Q: An exposed β-strand edge offers backbone hydrogen bonds that water can satisfy too, so a binder must replace that water while also fitting the charged and nonpolar side chains nearby. That is the problem posed by this site on UPF0336 protein EG850_11490, from Gulosibacter.

The target sequence is: MTVNPELAGRRFRLPEPYLVGREHVRDFARTVLATNPIHFDVAAAQAAGYLDIVAPATYGAVLQDRAMQLMLQDELVDFELKQIVHGDERFSFERQIVAGDELTAELEITGVRALGANSMITAATTFTDAAGNTVVTGTATLVVGAPQGADS

The starting minibinder, 92 residues long, is: GFDDYEVEIEVETVENEENEDFSRLRIRGRIYSKAEKARGGKNAIPALEVVARVRKKKDEVSMRFNDGSDEVRLLAHVVVNELHDRMVAEFR

Backbone model:
Amino acid sequence: MTVNPELAGRRFRLPEPYLVGREHVRDFARTVLATNPIHFDVAAAQAAGYLDIVAPATYGAVLQDRAMQLMLQDELVDFELKQIVHGDERFSFERQIVAGDELTAELEITGVRALGANSMITAATTFTDAAGNTVVTGTATLVVGAPQGADS
Amino acid sequence: GFDDYEVEIEVETVENEENEDFSRLRIRGRIYSKAEKARGGKNAIPALEVVARVRKKKDEVSMRFNDGSDEVRLLAHVVVNELHDRMVAEFR
Repeated sequence: MTVNPELAGRRFRLPEPYLVGREHVRDFARTVLATNPIHFDVAAAQAAGYLDIVAPATYGAVLQDRAMQLMLQDELVDFELKQIVHGDERFSFERQIVAGDELTAELEITGVRALGANSMITAATTFTDAAGNTVVTGTATLVVGAPQGADS
Repeated sequence: GFDDYEVEIEVETVENEENEDFSRLRIRGRIYSKAEKARGGKNAIPALEVVARVRKKKDEVSMRFNDGSDEVRLLAHVVVNELHDRMVAEFR
């Protein structure tokens, strides 16, 4: 029920650099109902000044969620995905993600604190390109507990 | 589905000290279930708030949830990506 405070400071890195594929960018864009041609058409993206099609702004959530799945497998974690709700999510960009990027994603648990009968986890994810440059930083607040109606 | 929700959009001016931050607008969306909007009126609690901001060099998007369901999170992605795309088209 209570999140182990020793989880703070742990890091969860995807095991391989993630190659951002055109078809995955397109599928994500369709899922979020994006219509701007820069997410779909290479020529349109290049005309707008990008190297390849552009991932929508929340695309980093794909990798952040995968890193959270690694956290759920950690020995200190005894709660399930169903017990987690997002309190907030934020992405800050040094540049936009484009198809062809090879991103390393690493989620760090930056804090664990009690929130009444629940626990609050804060996390920061860094998305780094093959040259070692930060592309995106993400932050999230997760509330862990089993209040009625939390799973929908 | 999404038909059970409505979105209120507000364009906000980010307060700038005179030089370094480029003049930037941010767009806020407050998303309400229609049932809550009808019940609460001006006191209705949004299921989520999203914010998108574009600057010359750096962008930011954020989503704050009062309802953390998967449906509301997907809706957050739909709305905040649309607001971000609109700002990019206007200011780039």

How do the two meet?

A: All structures here are computed, and each substitution's effect is inferred from a model's assessment of the interface, not measured. The binder's fourth strand lies along the target's strand edge, with binder Asp59, Val61, Met63 and Phe65 making backbone hydrogen bonds to target Phe93, Phe91, Glu89 and Gly87, respectively. Beside it, the binder's second helix covers target Val32, Leu33, Ala57 and Thr58. This design is the first parent, meaning the best so far, against which a new design is compared.

Q: What happens with glycine in place of Val61, in the binder's fourth strand?

A: Predicted binding is much weaker. Valine rests against target Ala57 and Phe91 while pairing with the Phe91 backbone. Glycine keeps no lasting contact, and the binder sits differently on the target. Removing the side chain probably costs both nonpolar packing and the preference for an extended backbone that a β-branched residue brings.

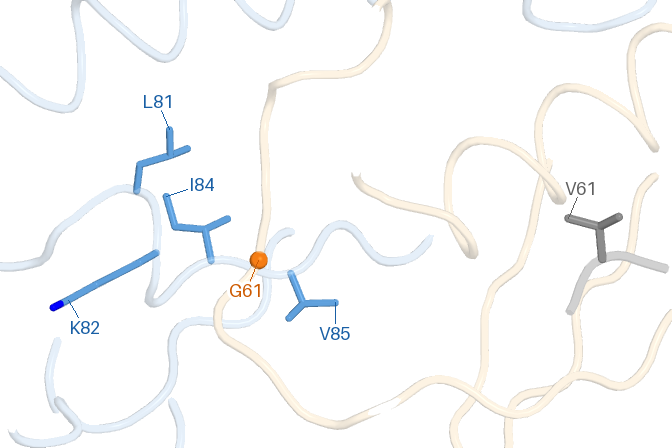
Glycine in place of binder Val61, with the old binder overlaid on the new pose, the old side chain gray, the new residue orange, and target Leu81, Lys82, Ile84 and Val85 blue. In every panel, a dashed line is a polar contact in that particular model; the discussion ignores those that don't recur across predictions.

Q: And histidine in place of Phe65, further along that strand?

A: Predicted binding is essentially unchanged. Phenylalanine lies against target His86, Gly87 and Asp88 and pairs with the Gly87 backbone. The smaller, more polar histidine holds none of these contacts, and the binder adopts another pose. The contacts don't explain the even result, and the parent stays.

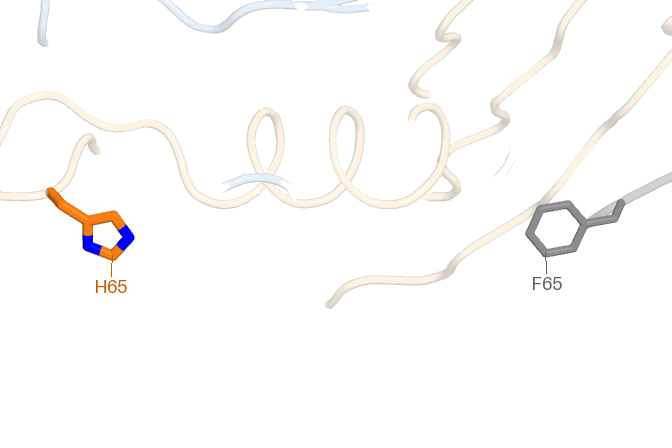
Histidine in place of binder Phe65, with the old binder overlaid on the new pose and no target residue near enough to draw.

Q: What about proline in place of Glu60, on the same strand?

A: Predicted affinity falls sharply. Glutamate lies against target Arg90, forms a salt bridge with it and hydrogen-bonds to target Ser92. With proline, these contacts vanish and the binder is repositioned. Proline has no charge or backbone NH and restricts the chain's geometry, so both side-chain recognition and strand shape may suffer.

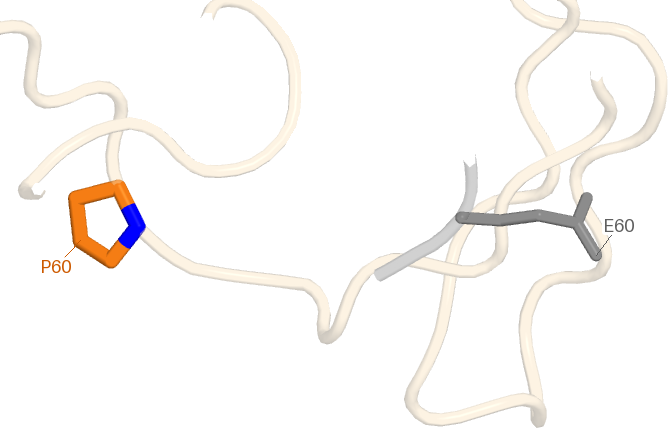
Proline in place of binder Glu60, with the old binder superimposed on the new pose and no target residue within drawing range.

Q: On the binder's second helix, how does glutamate in place of Val80 fare?

A: Predicted binding is reduced. Valine only grazes target Thr58, whereas glutamate presses against it. Binder Arg73 gains a hydrogen bond to target His86, but binder Met63 loses its packing with target Thr58 and Phe91, and binder Glu60 loses its bond to target Ser92. A longer, charged side chain here may disturb the neighboring strand's fit.

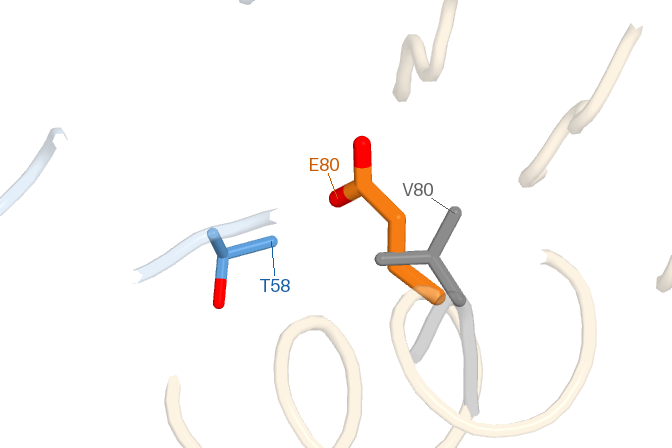
Glutamate in place of binder Val80, beside target Thr58.

Q: Back on the fourth strand, what does lysine in place of Ser62 do?

A: It makes predicted binding far weaker. The small serine fits against target Arg90, while lysine finds no stable partner and the pose changes. A plausible reason is that a long, positive side chain both crowds and repels that arginine.

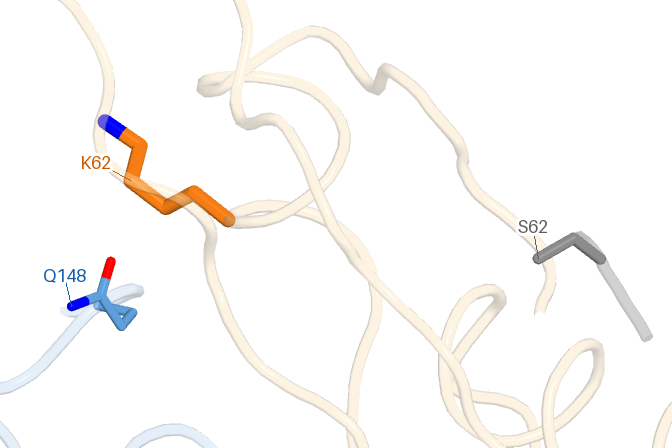
Lysine in place of binder Ser62, with the old binder overlaid on the new pose and target Gln148 drawn.

Q: What comes of tryptophan in place of Asn81, in the binder's second helix?

A: Predicted affinity falls a long way. Asparagine nestles against target Pro56 and Thr58, hydrogen-bonding to the backbone of Ala57 and Thr58 and to the Thr58 side chain. Tryptophan instead lies against target Ala34, His39 and Pro56, without those bonds. The binder's strand gains contacts with target Asp88 and Glu89 but loses packing with Ala57, Thr58 and Gly87. The large ring seems a poor exchange for a compact amide that satisfies the target loop's polar groups.

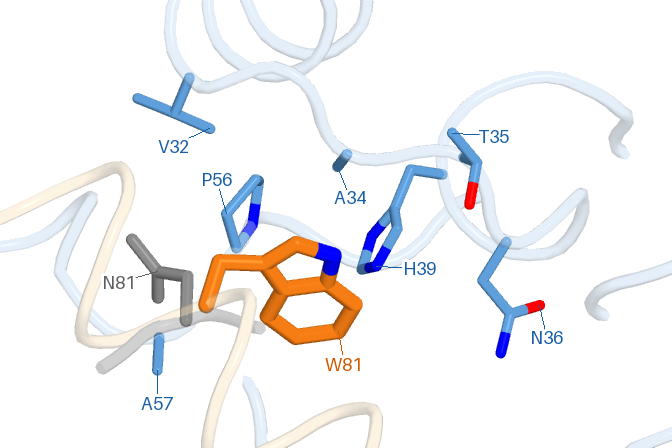
Tryptophan in place of binder Asn81, among target residues including Ala34, His39, Pro56 and Ala57.

Q: And leucine in place of Phe2, in the loop at the binder's N-terminus?

A: Predicted binding stays about the same. Either nonpolar side chain only brushes target Leu33, which suggests that little depends on the ring. A hydrogen bond appears between binder Arg92 and target Tyr50, without evident benefit, and the substitution is not kept.

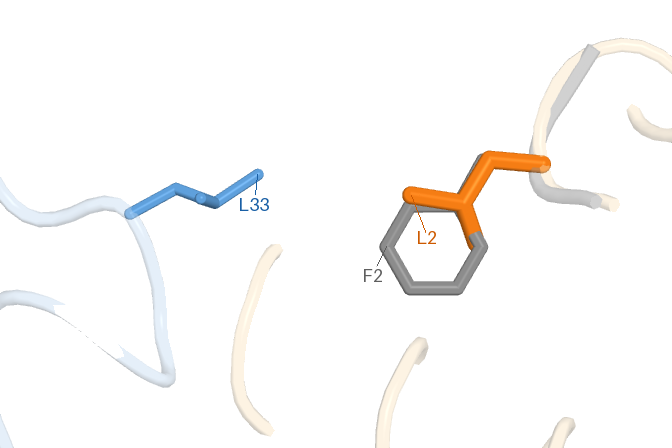
Leucine in place of binder Phe2, near target Leu33.

Q: How about serine in place of Arg64, on the binder's fourth strand?

A: There is little change in predicted affinity. Arginine makes only glancing contact with target Gly87 and Asp88, and so does serine. Despite the nearby acid, the positive charge appears to contribute little. The parent remains the starting design.

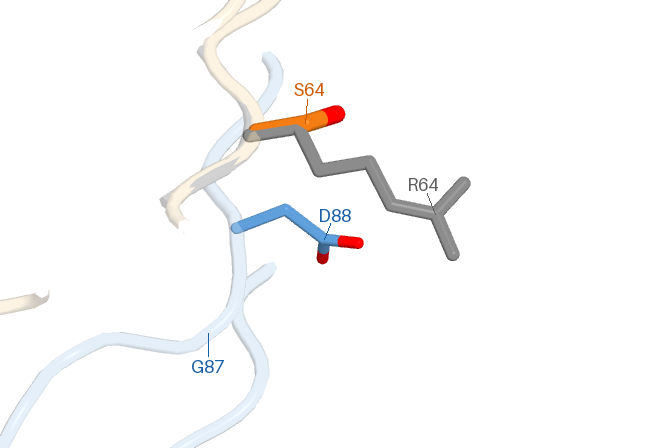
Serine in place of binder Arg64, next to target Gly87 and Asp88.

Q: What happens with aspartate in place of Glu60 in the binder?

A: Predicted binding is greatly reduced. Aspartate keeps the negative charge but holds neither the salt bridge to target Arg90 nor the hydrogen bond to target Ser92, and the binder docks differently. It is one methylene shorter and generally less suited to strands, so reach or backbone preference may matter as well as charge.

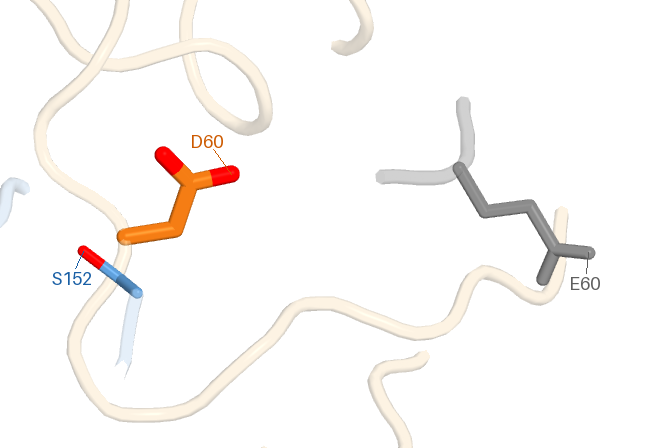
Aspartate in place of binder Glu60, with the old binder superimposed on the new pose and target Ser152 drawn.

Q: What about leucine in place of Arg73, on the binder's second helix?

A: Predicted affinity holds roughly level. Arginine forms salt bridges with target Asp65 and Glu89 and leans on His86, and leucine retains only the His86 contact. Binder Met63 and Phe65 also lose packing with target Phe91 and Asp88, respectively. The salt bridges may do little more than repay the cost of taking their charges out of water. The parent is retained.

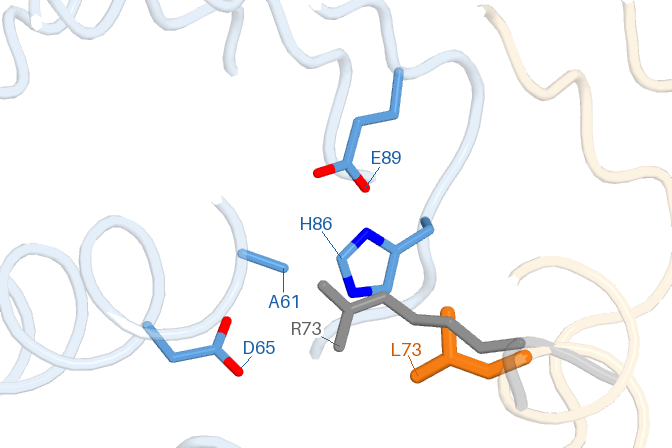
Leucine in place of binder Arg73, with target Ala61, Asp65, His86 and Glu89.

Q: And valine in place of Gly68, in the binder loop leading into that helix?

A: Predicted binding is weaker. Glycine just skims target Val85 and His86. Valine makes fuller contact with Val85, but binder Met63 loses target Phe91 and binder Phe65 loses target Asp88. The previous design tolerates those same losses, so a likelier cause is that the loop needs glycine's small size or backbone freedom.

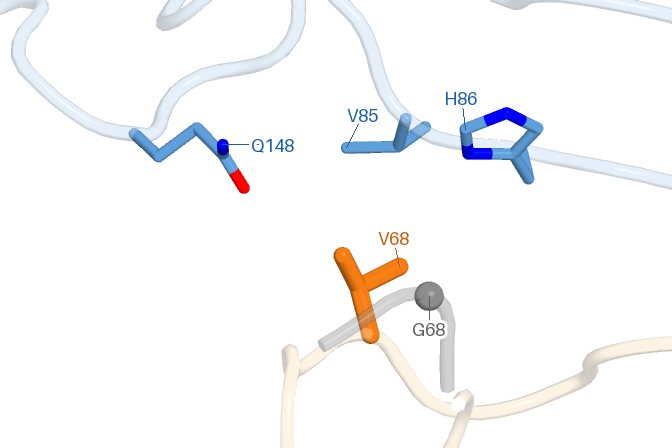
Valine in place of binder Gly68, near target Val85, His86 and Gln148.

Q: In the binder's third strand, what does alanine in place of Leu48 do?

A: Predicted binding is improved, and this design becomes the parent. Neither residue has a persistent contact with the target. Elsewhere, packing is lost between binder Met63 and target Phe91 and between binder His77 and target Val32, so the contacts don't account for the gain. The smaller side chain might alter how the binder's own fold settles.

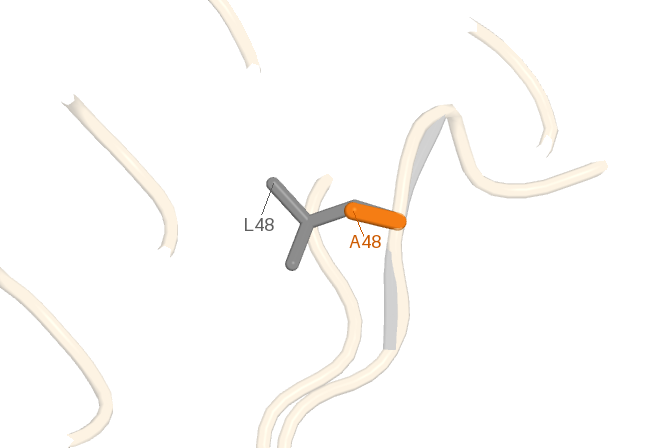
Alanine in place of binder Leu48, with no target residue close enough to show.

Q: On that parent, how does tyrosine in place of Asp59 fare, in the fourth strand?

A: Predicted affinity rises, making this the new parent, with binder Ala48 and Tyr59 both carried forward. Aspartate lies against target Phe93 and hydrogen-bonds to target Gln96. Tyrosine gives up those contacts but preserves the backbone bond to Phe93. Binder Glu60 now also nestles against target Ser92, and binder His77 gains a hydrogen bond to target Glu89. On the other hand, binder Arg64 loses packing with target Asp88, and binder Arg53 approaches the like-charged target Arg90. Tyrosine favors strands more than aspartate does, so the benefit may come from a better-formed pairing strand.

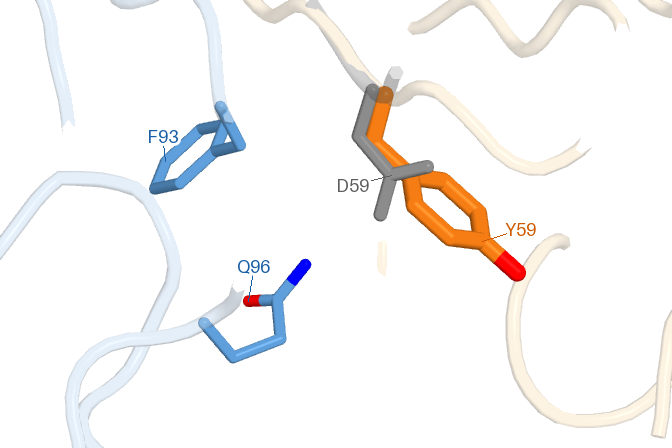
Tyrosine in place of binder Asp59, beside target Phe93 and Gln96.

Q: What about tyrosine in place of Arg73 in the binder?

A: Predicted binding is about unchanged, so the parent stands. Tyrosine stays against target His86 and trades the salt bridges for a hydrogen bond to target Glu89. Binder His77 loses its own bond to Glu89, and binder Phe65 loses packing with target Gly87 and Asp88. Arginine, leucine and tyrosine all reach His86, and a positive charge seems optional here.

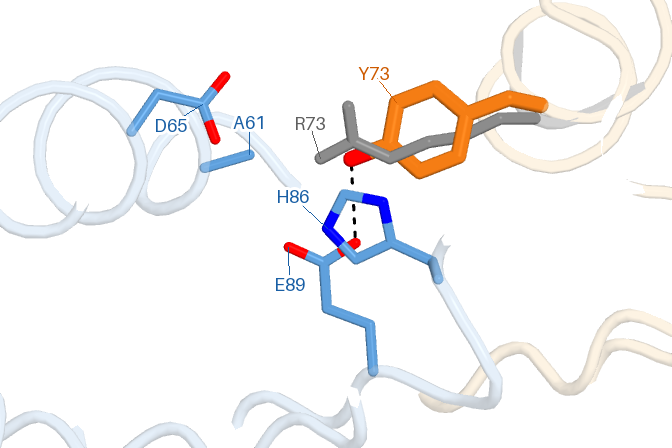
Tyrosine in place of binder Arg73, with target Ala61, Asp65, His86 and Glu89.

Q: How does proline in place of Glu60 behave in the current parent?

A: Predicted affinity falls, though less steeply than it does in the starting design. Proline still touches target Ser92, but the hydrogen bond to it and the contacts with target Arg90 are gone. Binder Lys58 gains packing with target Phe93, while binder Tyr59 loses its backbone bond to that residue. Proline again seems to cost both a charge pair and proper strand pairing.

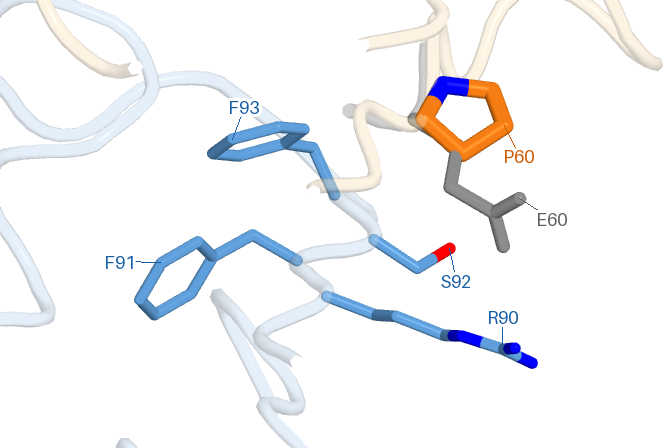
Proline in place of binder Glu60, alongside target Arg90, Phe91, Ser92 and Phe93.

Q: And phenylalanine in place of Asn81 in the binder?

A: Predicted binding is much weaker. In this parent, asparagine sits against target Val32 and Thr58 and hydrogen-bonds to Ala57 and Thr58. Phenylalanine cannot make those bonds and, like tryptophan, settles against target Ala34, His39 and Pro56. New packing appears at target Thr58, Phe91 and Phe93, but binder Val61 loses target Ala57 and binder Glu60 loses its bond to target Ser92. Both aromatic designs suggest that extra nonpolar surface cannot replace the amide's hydrogen bonds.

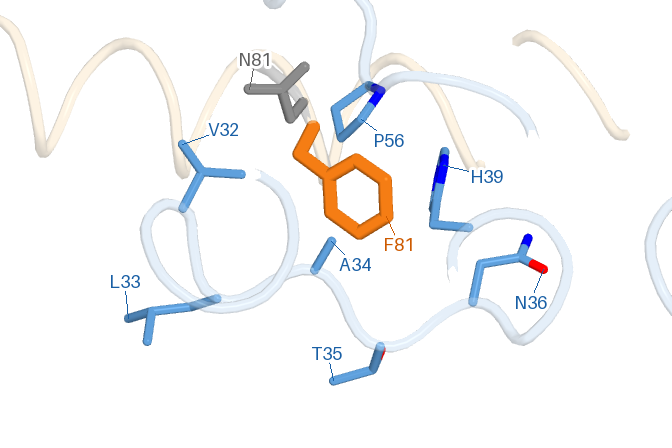
Phenylalanine in place of binder Asn81, among target residues including Val32, Ala34, His39 and Pro56.

Q: Which design ranks highest overall?

A: The one with alanine in place of Leu48 and tyrosine in place of Asp59. Its predicted binding is much stronger than the starting design's, and its interface is modelled with confidence.

Its sequence is: GFDDYEVEIEVETVENEENEDFSRLRIRGRIYSKAEKARGGKNAIPAAEVVARVRKKKYEVSMRFNDGSDEVRLLAHVVVNELHDRMVAEFR

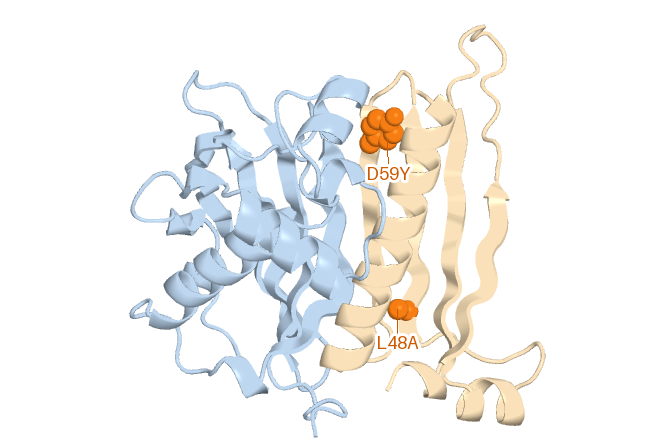
The whole final complex, with the target pale blue, the binder pale orange, and the substituted binder side chains Ala48 and Tyr59 as orange spheres.

Q: So what does this target want from a binder?

A: The predictions favor a strand that pairs with the target's edge from Gly87 to Phe93, through the backbone of binder positions 59, 61, 63 and 65. Along that binder strand, they prefer tyrosine to aspartate at 59, glutamate at 60 to reach target Arg90 and Ser92, a nonpolar valine at 61 against target Ala57 and Phe91, and a small serine at 62. On the binder's helix they favor the compact amide of Asn81, bonded to target Ala57 and Thr58. They also prefer glycine at binder position 68 and, away from the interface, alanine at 48, while positions 2, 64 and 73 tolerate the substitutions tried.

They argue against proline or aspartate at binder position 60, glycine at 61, lysine at 62, valine at 68, glutamate at 80 and large aromatic rings at 81.